# Designing a minibinder against Golgi-associated plant pathogenesis-related protein 1

The starting design is a 70-residue minibinder that lays its fifth β-strand along the surface of its target, chordate Golgi-associated plant pathogenesis-related protein 1. All structures and outcomes here are computed predictions, not experimental measurements.

Target sequence: MGKSASKQFAEEVLKVHNDYRKKHGVPPLKLCKKLNRGAQQYAEELATTRVLKHSSESANGKCGENLAWASYDQSGKDVADRWYSEIKNYSFQNPGFSSRTGHFTAMVWKNTKKMGVGKASASDGSTFVVARYDPAGNVVNPGYYEENVLPPRK

Starting design: ENFFLVKRFPPTRIRIRHEGYTIEITIEAFILRSKEDPSKSILVINIHIRYFDENGNVIREDSQVLYIRQ

Here is the predicted structure of the unmutated complex.
Amino acid sequence: MGKSASKQFAEEVLKVHNDYRKKHGVPPLKLCKKLNRGAQQYAEELATTRVLKHSSESANGKCGENLAWASYDQSGKDVADRWYSEIKNYSFQNPGFSSRTGHFTAMVWKNTKKMGVGKASASDGSTFVVARYDPAGNVVNPGYYEENVLPPRK
Amino acid sequence: ENFFLVKRFPPTRIRIRHEGYTIEITIEAFILRSKEDPSKSILVINIHIRYFDENGNVIREDSQVLYIRQ
Repeated sequence: MGKSASKQFAEEVLKVHNDYRKKHGVPPLKLCKKLNRGAQQYAEELATTRVLKHSSESANGKCGENLAWASYDQSGKDVADRWYSEIKNYSFQNPGFSSRTGHFTAMVWKNTKKMGVGKASASDGSTFVVARYDPAGNVVNPGYYEENVLPPRK
Repeated sequence: ENFFLVKRFPPTRIRIRHEGYTIEITIEAFILRSKEDPSKSILVINIHIRYFDENGNVIREDSQVLYIRQ
């Protein structure tokens, strides 16, 4: 993949994130070169192992992380839309974490400021996408979801 | 603020059979502590979900991470 193609993918994913964030009344994210490099490197690791597990960087609390896999190549819009579609499972009246909503809440987390994105293809044609967020979302202590996951504006 | 890993719990694995397929849930937990303030810690929980068909092939896979500040 050429240099401009990976940057174009990251910009596509960012644009869709910021379109959704605007609907939720939260500030836009900015791409971070360091987060992009880390996300790309981890996507390449996932393409080798083919196991969709969160990275040590996420486990060490250094960034938040969304992962995606498909048996085919996906656009940045498709991946972001799939993560965001978890909103249908989220209750704004009972805010909090659920395994069915964690990608959505990471995308719209108010206090997250920066993101990075990477994509890699495995030899069988499947693709792995990694998005990273700084500061990390999905902090489940009381009050955090109320403050960070706002309902969509009308 | 700088956090370092102080504990990793053994993974917990749960398997559920449902109408010919199997759902496997693996939960991993880690405790991190602040270098600057040893009274601050973070519990990190990773959730990894695999769906298997009757032949044992993985047909769907998902991962989630969450953080609990202490």

Binder residues 61 to 69 form most of the interface, running from target L52 and H54, past target F97 and H103, to the target loop spanning N138 to N141. Strands 3 and 4 add side-chain contacts. Each mutant is made from the parent, the best design so far, and compared with it. Residues belong to the binder unless marked as the target's.

## L32Q/R50Q/Y67M

L32 rests against target N60, and R50 has no stable partner. Y67 hydrogen-bonds to target S58 and C63 and pairs its backbone with target N138 and V140. The mutant scores far below the parent and cannot be placed reliably on the target. Losing the tyrosine's hydroxyl may contribute, but the edits cannot be separated.

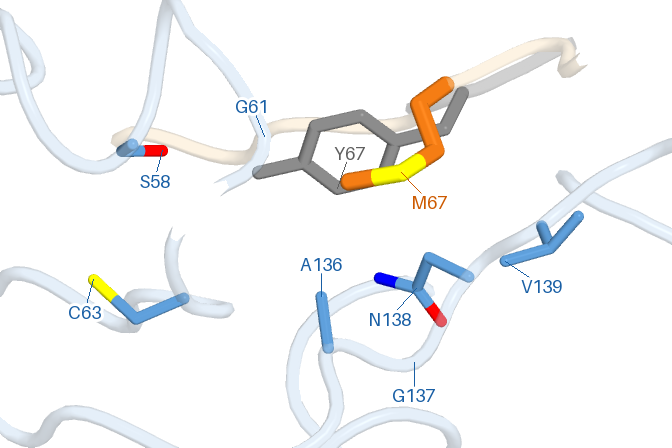
Y67M near target S58, G61, C63 and A136 to V139, with the old side chain gray, the new one orange and target residues blue. Throughout, dashed lines are the polar contacts of just the one model drawn; the discussion ignores those that don't recur across predictions.

## E61I

E61, on strand 5, touches target L52 and hydrogen-bonds to its backbone. Isoleucine is predicted to impair binding severely. No dependable binding mode remains, suggesting that this parent relies on a polar link that a hydrocarbon side chain cannot make.

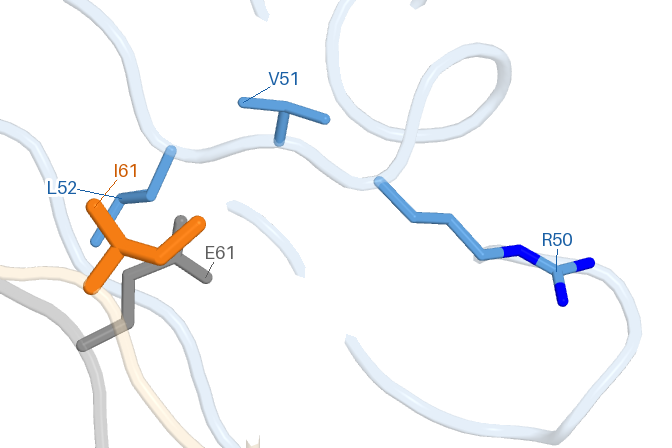
E61I, overlaid on the parent's pose, beside target R50, V51 and L52.

## F30M/E61M/S63N

F30, on strand 3, contacts target A59, while E61 and S63 hydrogen-bond to the backbone of target L52. The predicted effect is strongly negative. The binder's placement becomes uncertain, possibly because the polar links to that target loop are disturbed.

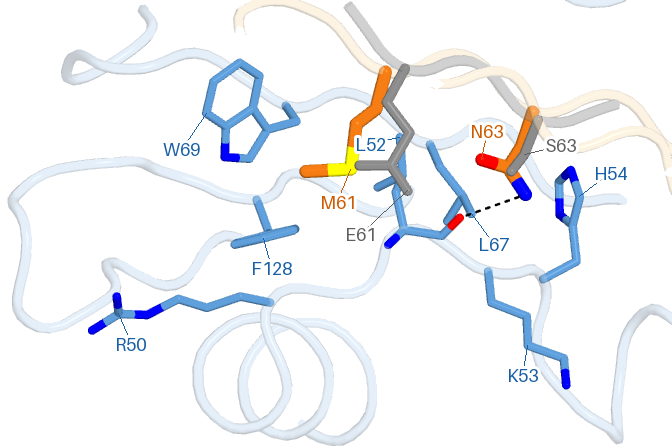
S63N and E61M near target L52, K53, H54, L67 and W69.

## E28V/F30Y/E61T

E28, on strand 3, makes no lasting contact, F30 meets target A59, and E61 holds target L52. This mutant underperforms in silico, with no clear docking position. Threonine may be too short to replace glutamate's hydrogen bond, though the other edits could also matter.

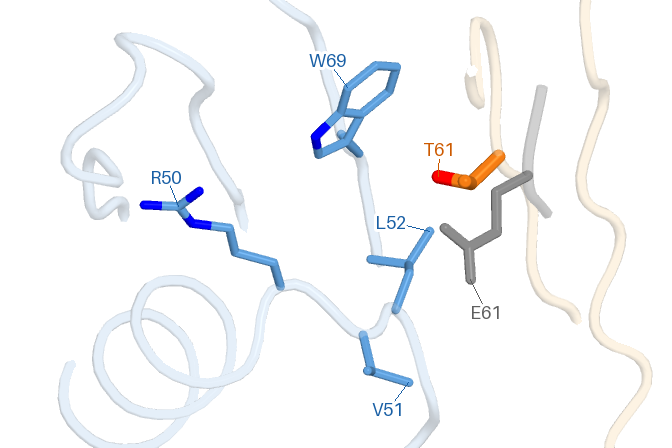
E61T with target R50, V51, L52 and W69.

## Q64A

Q64 lies among target F97, S99 and G102 and hydrogen-bonds to target S99 and H103. The alanine mutant scores far below the parent. Its pose is unresolved, plausibly because a methyl group offers no polar partner to this part of the target.

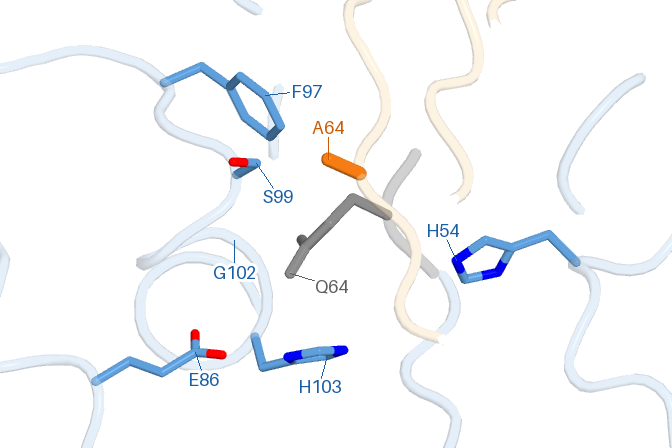
Q64A, overlaid on the parent's pose, among target H54, F97, S99, G102 and H103.

## S63A/V65S/Y67E

S63 and V65 both touch target H54, and Y67 reaches target S58 and G61. Together the edits are predicted to impair binding greatly. No trustworthy complex emerges, so the contacts cannot show which edit is responsible.

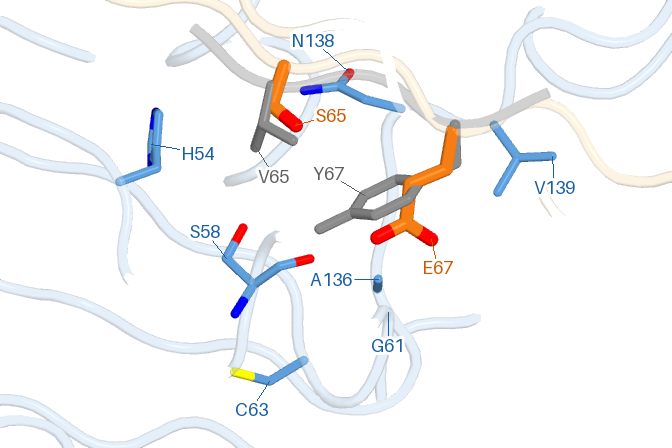
Y67E and V65S, overlaid on the parent's pose, near target H54, S58, G61 and V139.

## L32E/N46R/R69Y

L32 contacts target N60, and N46 grazes target H54 and A59. R69 lies against target V139, its backbone bonded to target N141. The mutant underperforms badly in silico and has no settled position. New charges near target A59 and N60 are one possible cause.

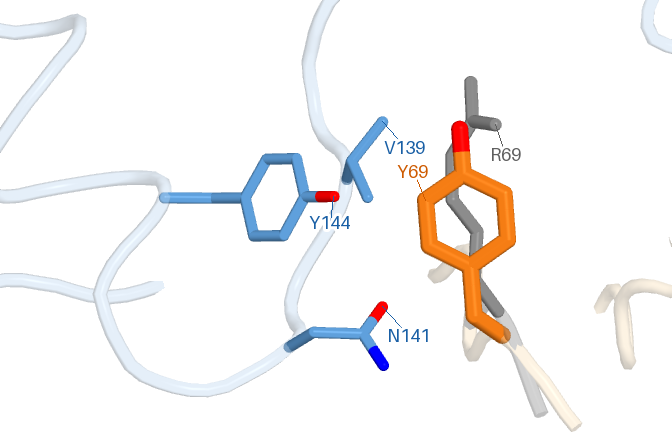
R69Y, overlaid on the parent's pose, with target V139, N141 and Y144.

## E28M/S63P/R69E

E28 has no regular partner, S63 hydrogen-bonds to target L52 and H103, and R69 touches target V139. The predicted effect is large and negative, leaving the pose undefined. Proline lacks a backbone NH and tends to distort strands, which makes it a likely but unproven cause.

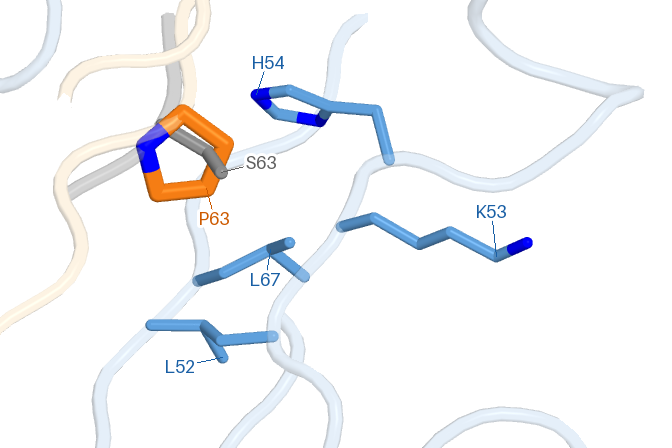
S63P beside target L52, K53, H54 and L67.

## V44W/S63D/V65Q

V44, on strand 4, meets target A59, while S63 and V65 flank target H54. This combination scores far below the parent, without a reliable docked structure. Each replacement is larger, so crowding is a reasonable guess.

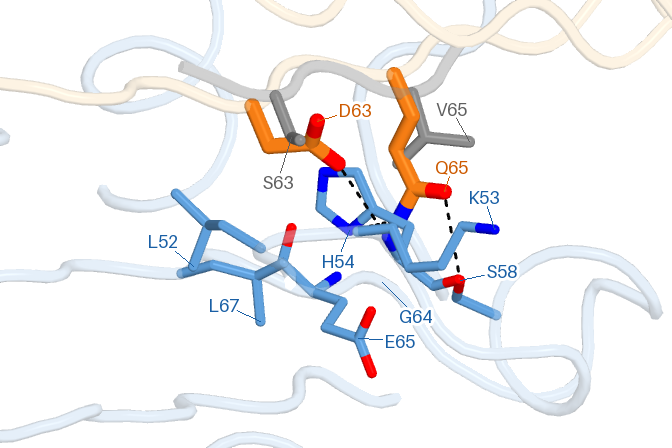
S63D and V65Q near target L52, H54, S58, E65 and L67.

## E28K/E61K/R69K

E28 lacks a consistent contact, E61 bonds to target L52, and R69 leans on target V139. The lysines are predicted to impair binding sharply. The binder's position is again uncertain, perhaps because lysine cannot accept a hydrogen bond as E61 can.

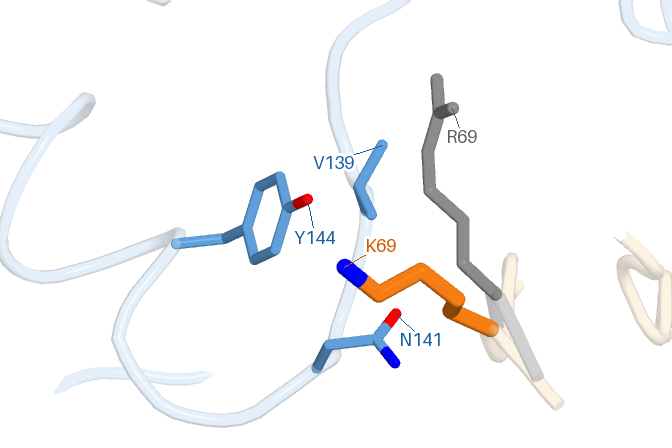
R69K, overlaid on the parent's pose, with target V139, N141 and Y144.

## V65A

V65 sits midway along the contacting strand, against target H54. The mutant outperforms the parent in silico by a wide margin and becomes the new parent.

A65 still touches target H54, and its backbone now hydrogen-bonds to target N138. The binder shifts, bringing I25 to target R100, N46 to target H54 and I47 to target S99. Meanwhile V44 leaves target A59, and E61 releases target L52. The smaller side chain probably lets the strand settle closer. Serine is also small, but V65S is polar and comes with other edits, so it is no clean test of size.

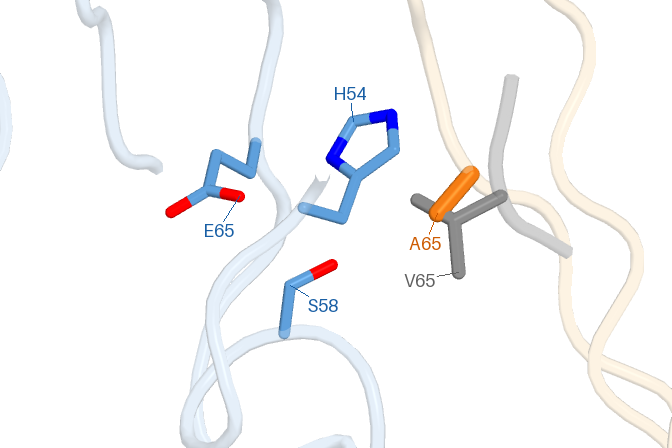
V65A with target H54, S58 and E65.

## S63A/L66F/Y67Q

In the shifted pose, S63 hydrogen-bonds to target H54 and pairs its backbone with target L67. L66 touches target F97, N138 and V140, and Y67 still bonds to target S58 and C63. The predicted effect is positive, and all three edits are carried forward.

A63 keeps the backbone pairing and adds contact with target L52. F66 retains leucine's partners and also reaches target G102. Q67 bonds to the backbone of target S58 and A59 while staying paired with target N138 and V140. Elsewhere, L32 and V44 meet target A59, and H48 bonds to target L52. The aromatic ring may fill its hydrophobic patch better, although no edit can be credited alone.

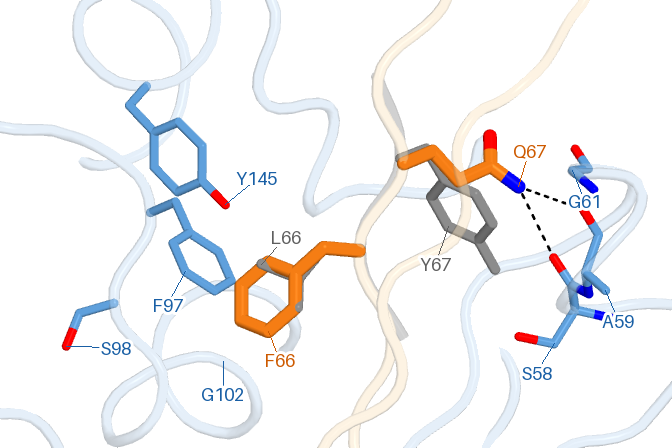
Y67Q and L66F near target S58, A59, F97, G102 and Y145.

## E1R/I42T/R69A

E1 only brushes target K62, I42 skims target A59 and N60, and R69 rests on target V139. The mutant scores below the parent.

R1 remains marginal, and T42 has no stable contact. A69 keeps its backbone bond to target N141 but loses target V139, while V44 and Q67 lose target A59. Thinner packing at this end of the interface may explain the decline.

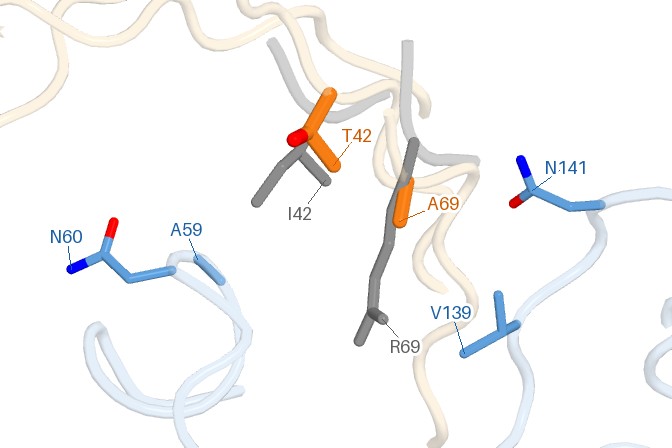
R69A and I42T with target A59, N60, V139 and N141.

## F66N

F66 occupies the patch formed by target F97, G102, N138 and V140. Asparagine is predicted to impair binding severely.

N66 finds no lasting partner, and the binder moves. Hydrogen bonds disappear between H48 and target L52, D62 and target W83, and Q67 and target S58. A hydrophobic side chain here appears to anchor the whole strand.

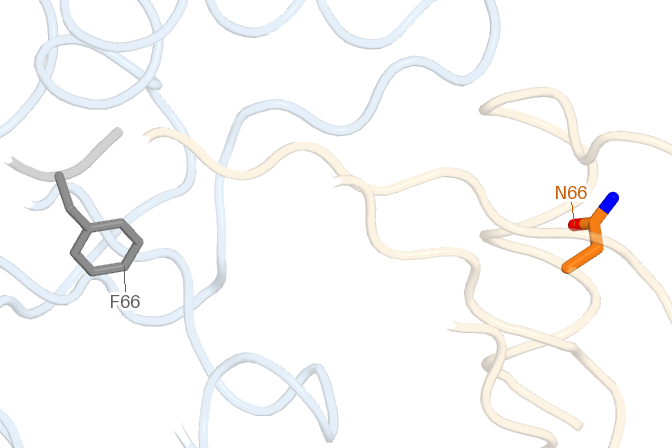
F66N, with the parent overlaid on the new pose and no target residue near enough to draw.

## I42R/I47V/Q64S

On strand 4, I42 lightly touches target A59 and N60, and I47 contacts target S99. Q64 hydrogen-bonds to the backbone of target S99, G102 and H103. These edits are predicted to improve binding, and the mutant becomes the parent.

R42 bonds to the backbone of target N60, V47 touches target F97 and S99, and E61 regains contact with target L52. S64 stays against target G102 and H103, bonding through its backbone to target H54 and H103. Arginine's reach may help, but its share is not isolated. Glutamine is evidently dispensable at position 64 in this setting, whereas the Q64A result belongs to the original pose.

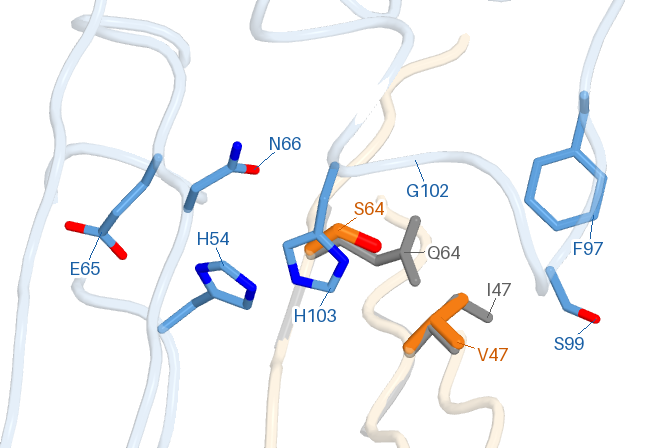
Q64S and I47V near target H54, F97, S99, G102 and H103.

## R60M

R60 lies against target A70, Y72 and R82, hydrogen-bonding to the tyrosine but sitting close to the arginine's like charge. The mutant scores about level with the parent, which is retained. M60 keeps those neighbors without the hydrogen bond, and V44 loses target A59. Relief of charge repulsion may offset these losses.

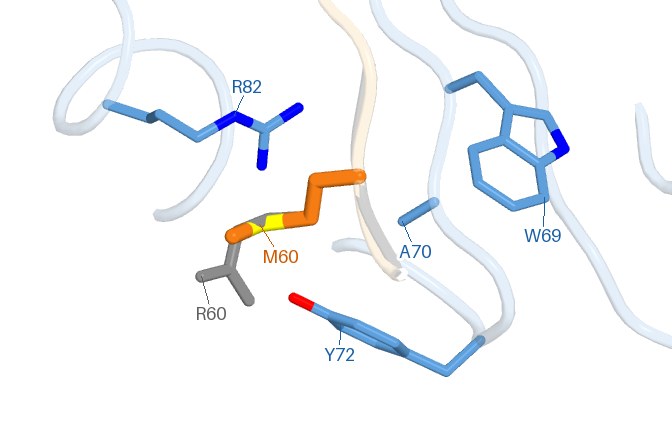
R60M among target W69, A70, Y72 and R82.

## E1S

The N-terminal E1 makes only glancing contact with target K62. The predicted effect is neutral, and the edit is not kept. S1 hydrogen-bonds to target N60, but a bond from a presumably mobile chain end may be worth little.

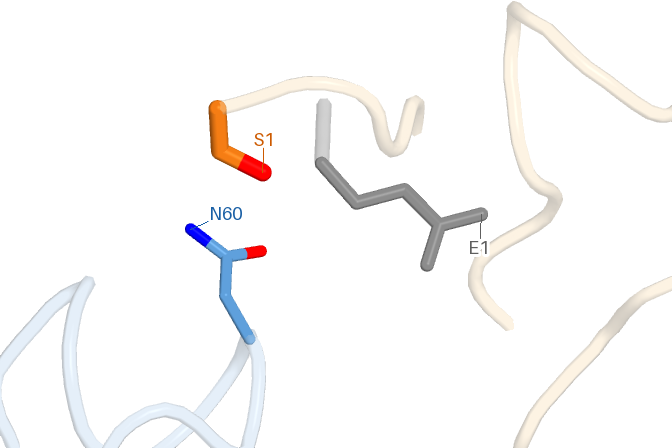
E1S beside target N60, with the parent overlaid on the new pose.

## I59V

I59, early in strand 5, pairs its backbone with target S71. Predicted binding is essentially unchanged, so the parent stays. V59 preserves the pairing, although I16 loses target R100. Either β-branched residue probably serves, since the contact runs through the main chain.

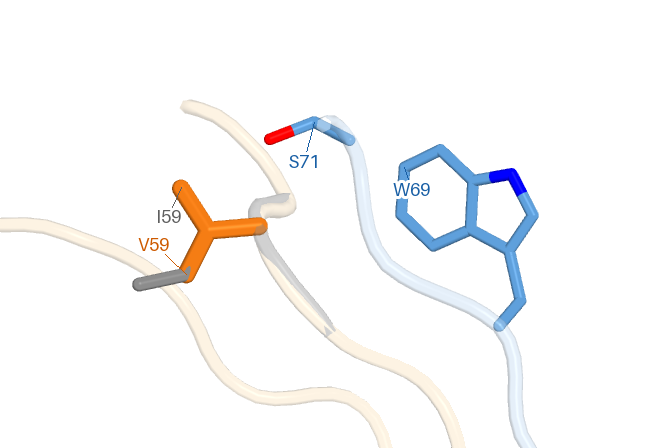
I59V with target W69 and S71.

## L32F

L32, on strand 3, rests against target A59. The mutant roughly matches the parent in silico and is not adopted. F32 keeps that contact, while H48 gains packing with target L52 and Q67 with target V139. However, F30 and V44 lose target A59, and E61 loses target L52. The larger ring seems only to redistribute the packing.

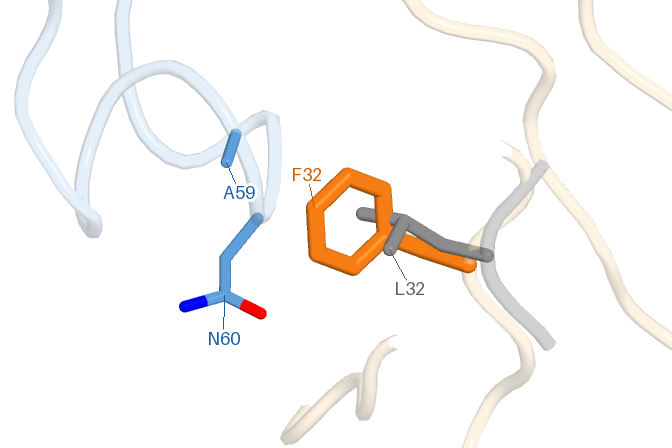
L32F beside target A59 and N60.

## The final design

The best design carries I42R/I47V/S63A/Q64S/V65A/L66F/Y67Q. It scores far above the starting design, and its interface is predicted with confidence.

Final sequence: ENFFLVKRFPPTRIRIRHEGYTIEITIEAFILRSKEDPSKSRLVINVHIRYFDENGNVIREDASAFQIRQ

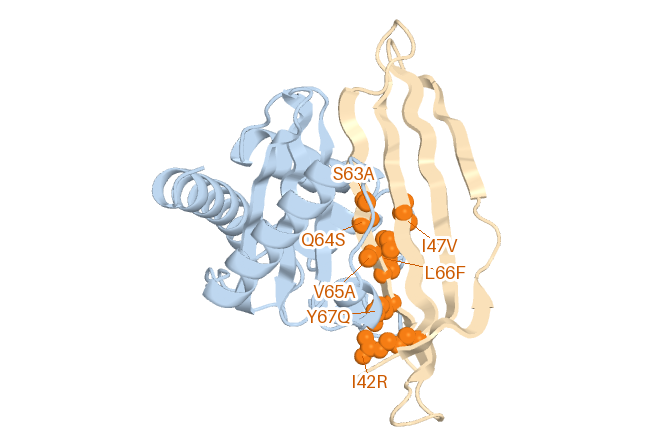
The final complex, with the target pale blue, the binder pale orange and side chains that differ from the start shown as orange spheres.

## What the target wants from a binder

The predictions favor an extended strand held by its backbone. Positions 59, 61 and 63 pair with target S71, W69 and L67, and position 67 pairs with target N138 and V140.

They also favor small side chains in the middle of that strand, near target H54 and H103. The evidence is clearest for alanine at 65, since A63 and S64 arrive with other edits. Position 66 calls for a large hydrophobic residue, such as phenylalanine, against target F97 and V140.

Around this center, the modelled D62 forms a salt bridge with target R82, and Q67 and R42 reach the backbone of target S58 to N60. R69 covers target V139, and hydrophobic residues on strands 3 and 4 meet target A59 and F97. Positions 1, 32, 59 and 60 tolerate the single edits tried.

The predictions argue against a small polar residue at 66 and, less directly, against proline at 63, bulk at 63 or 65, and shortening R69. They also caution against stripping polar contacts from a fragile pose, as E61I and Q64A do in the starting design.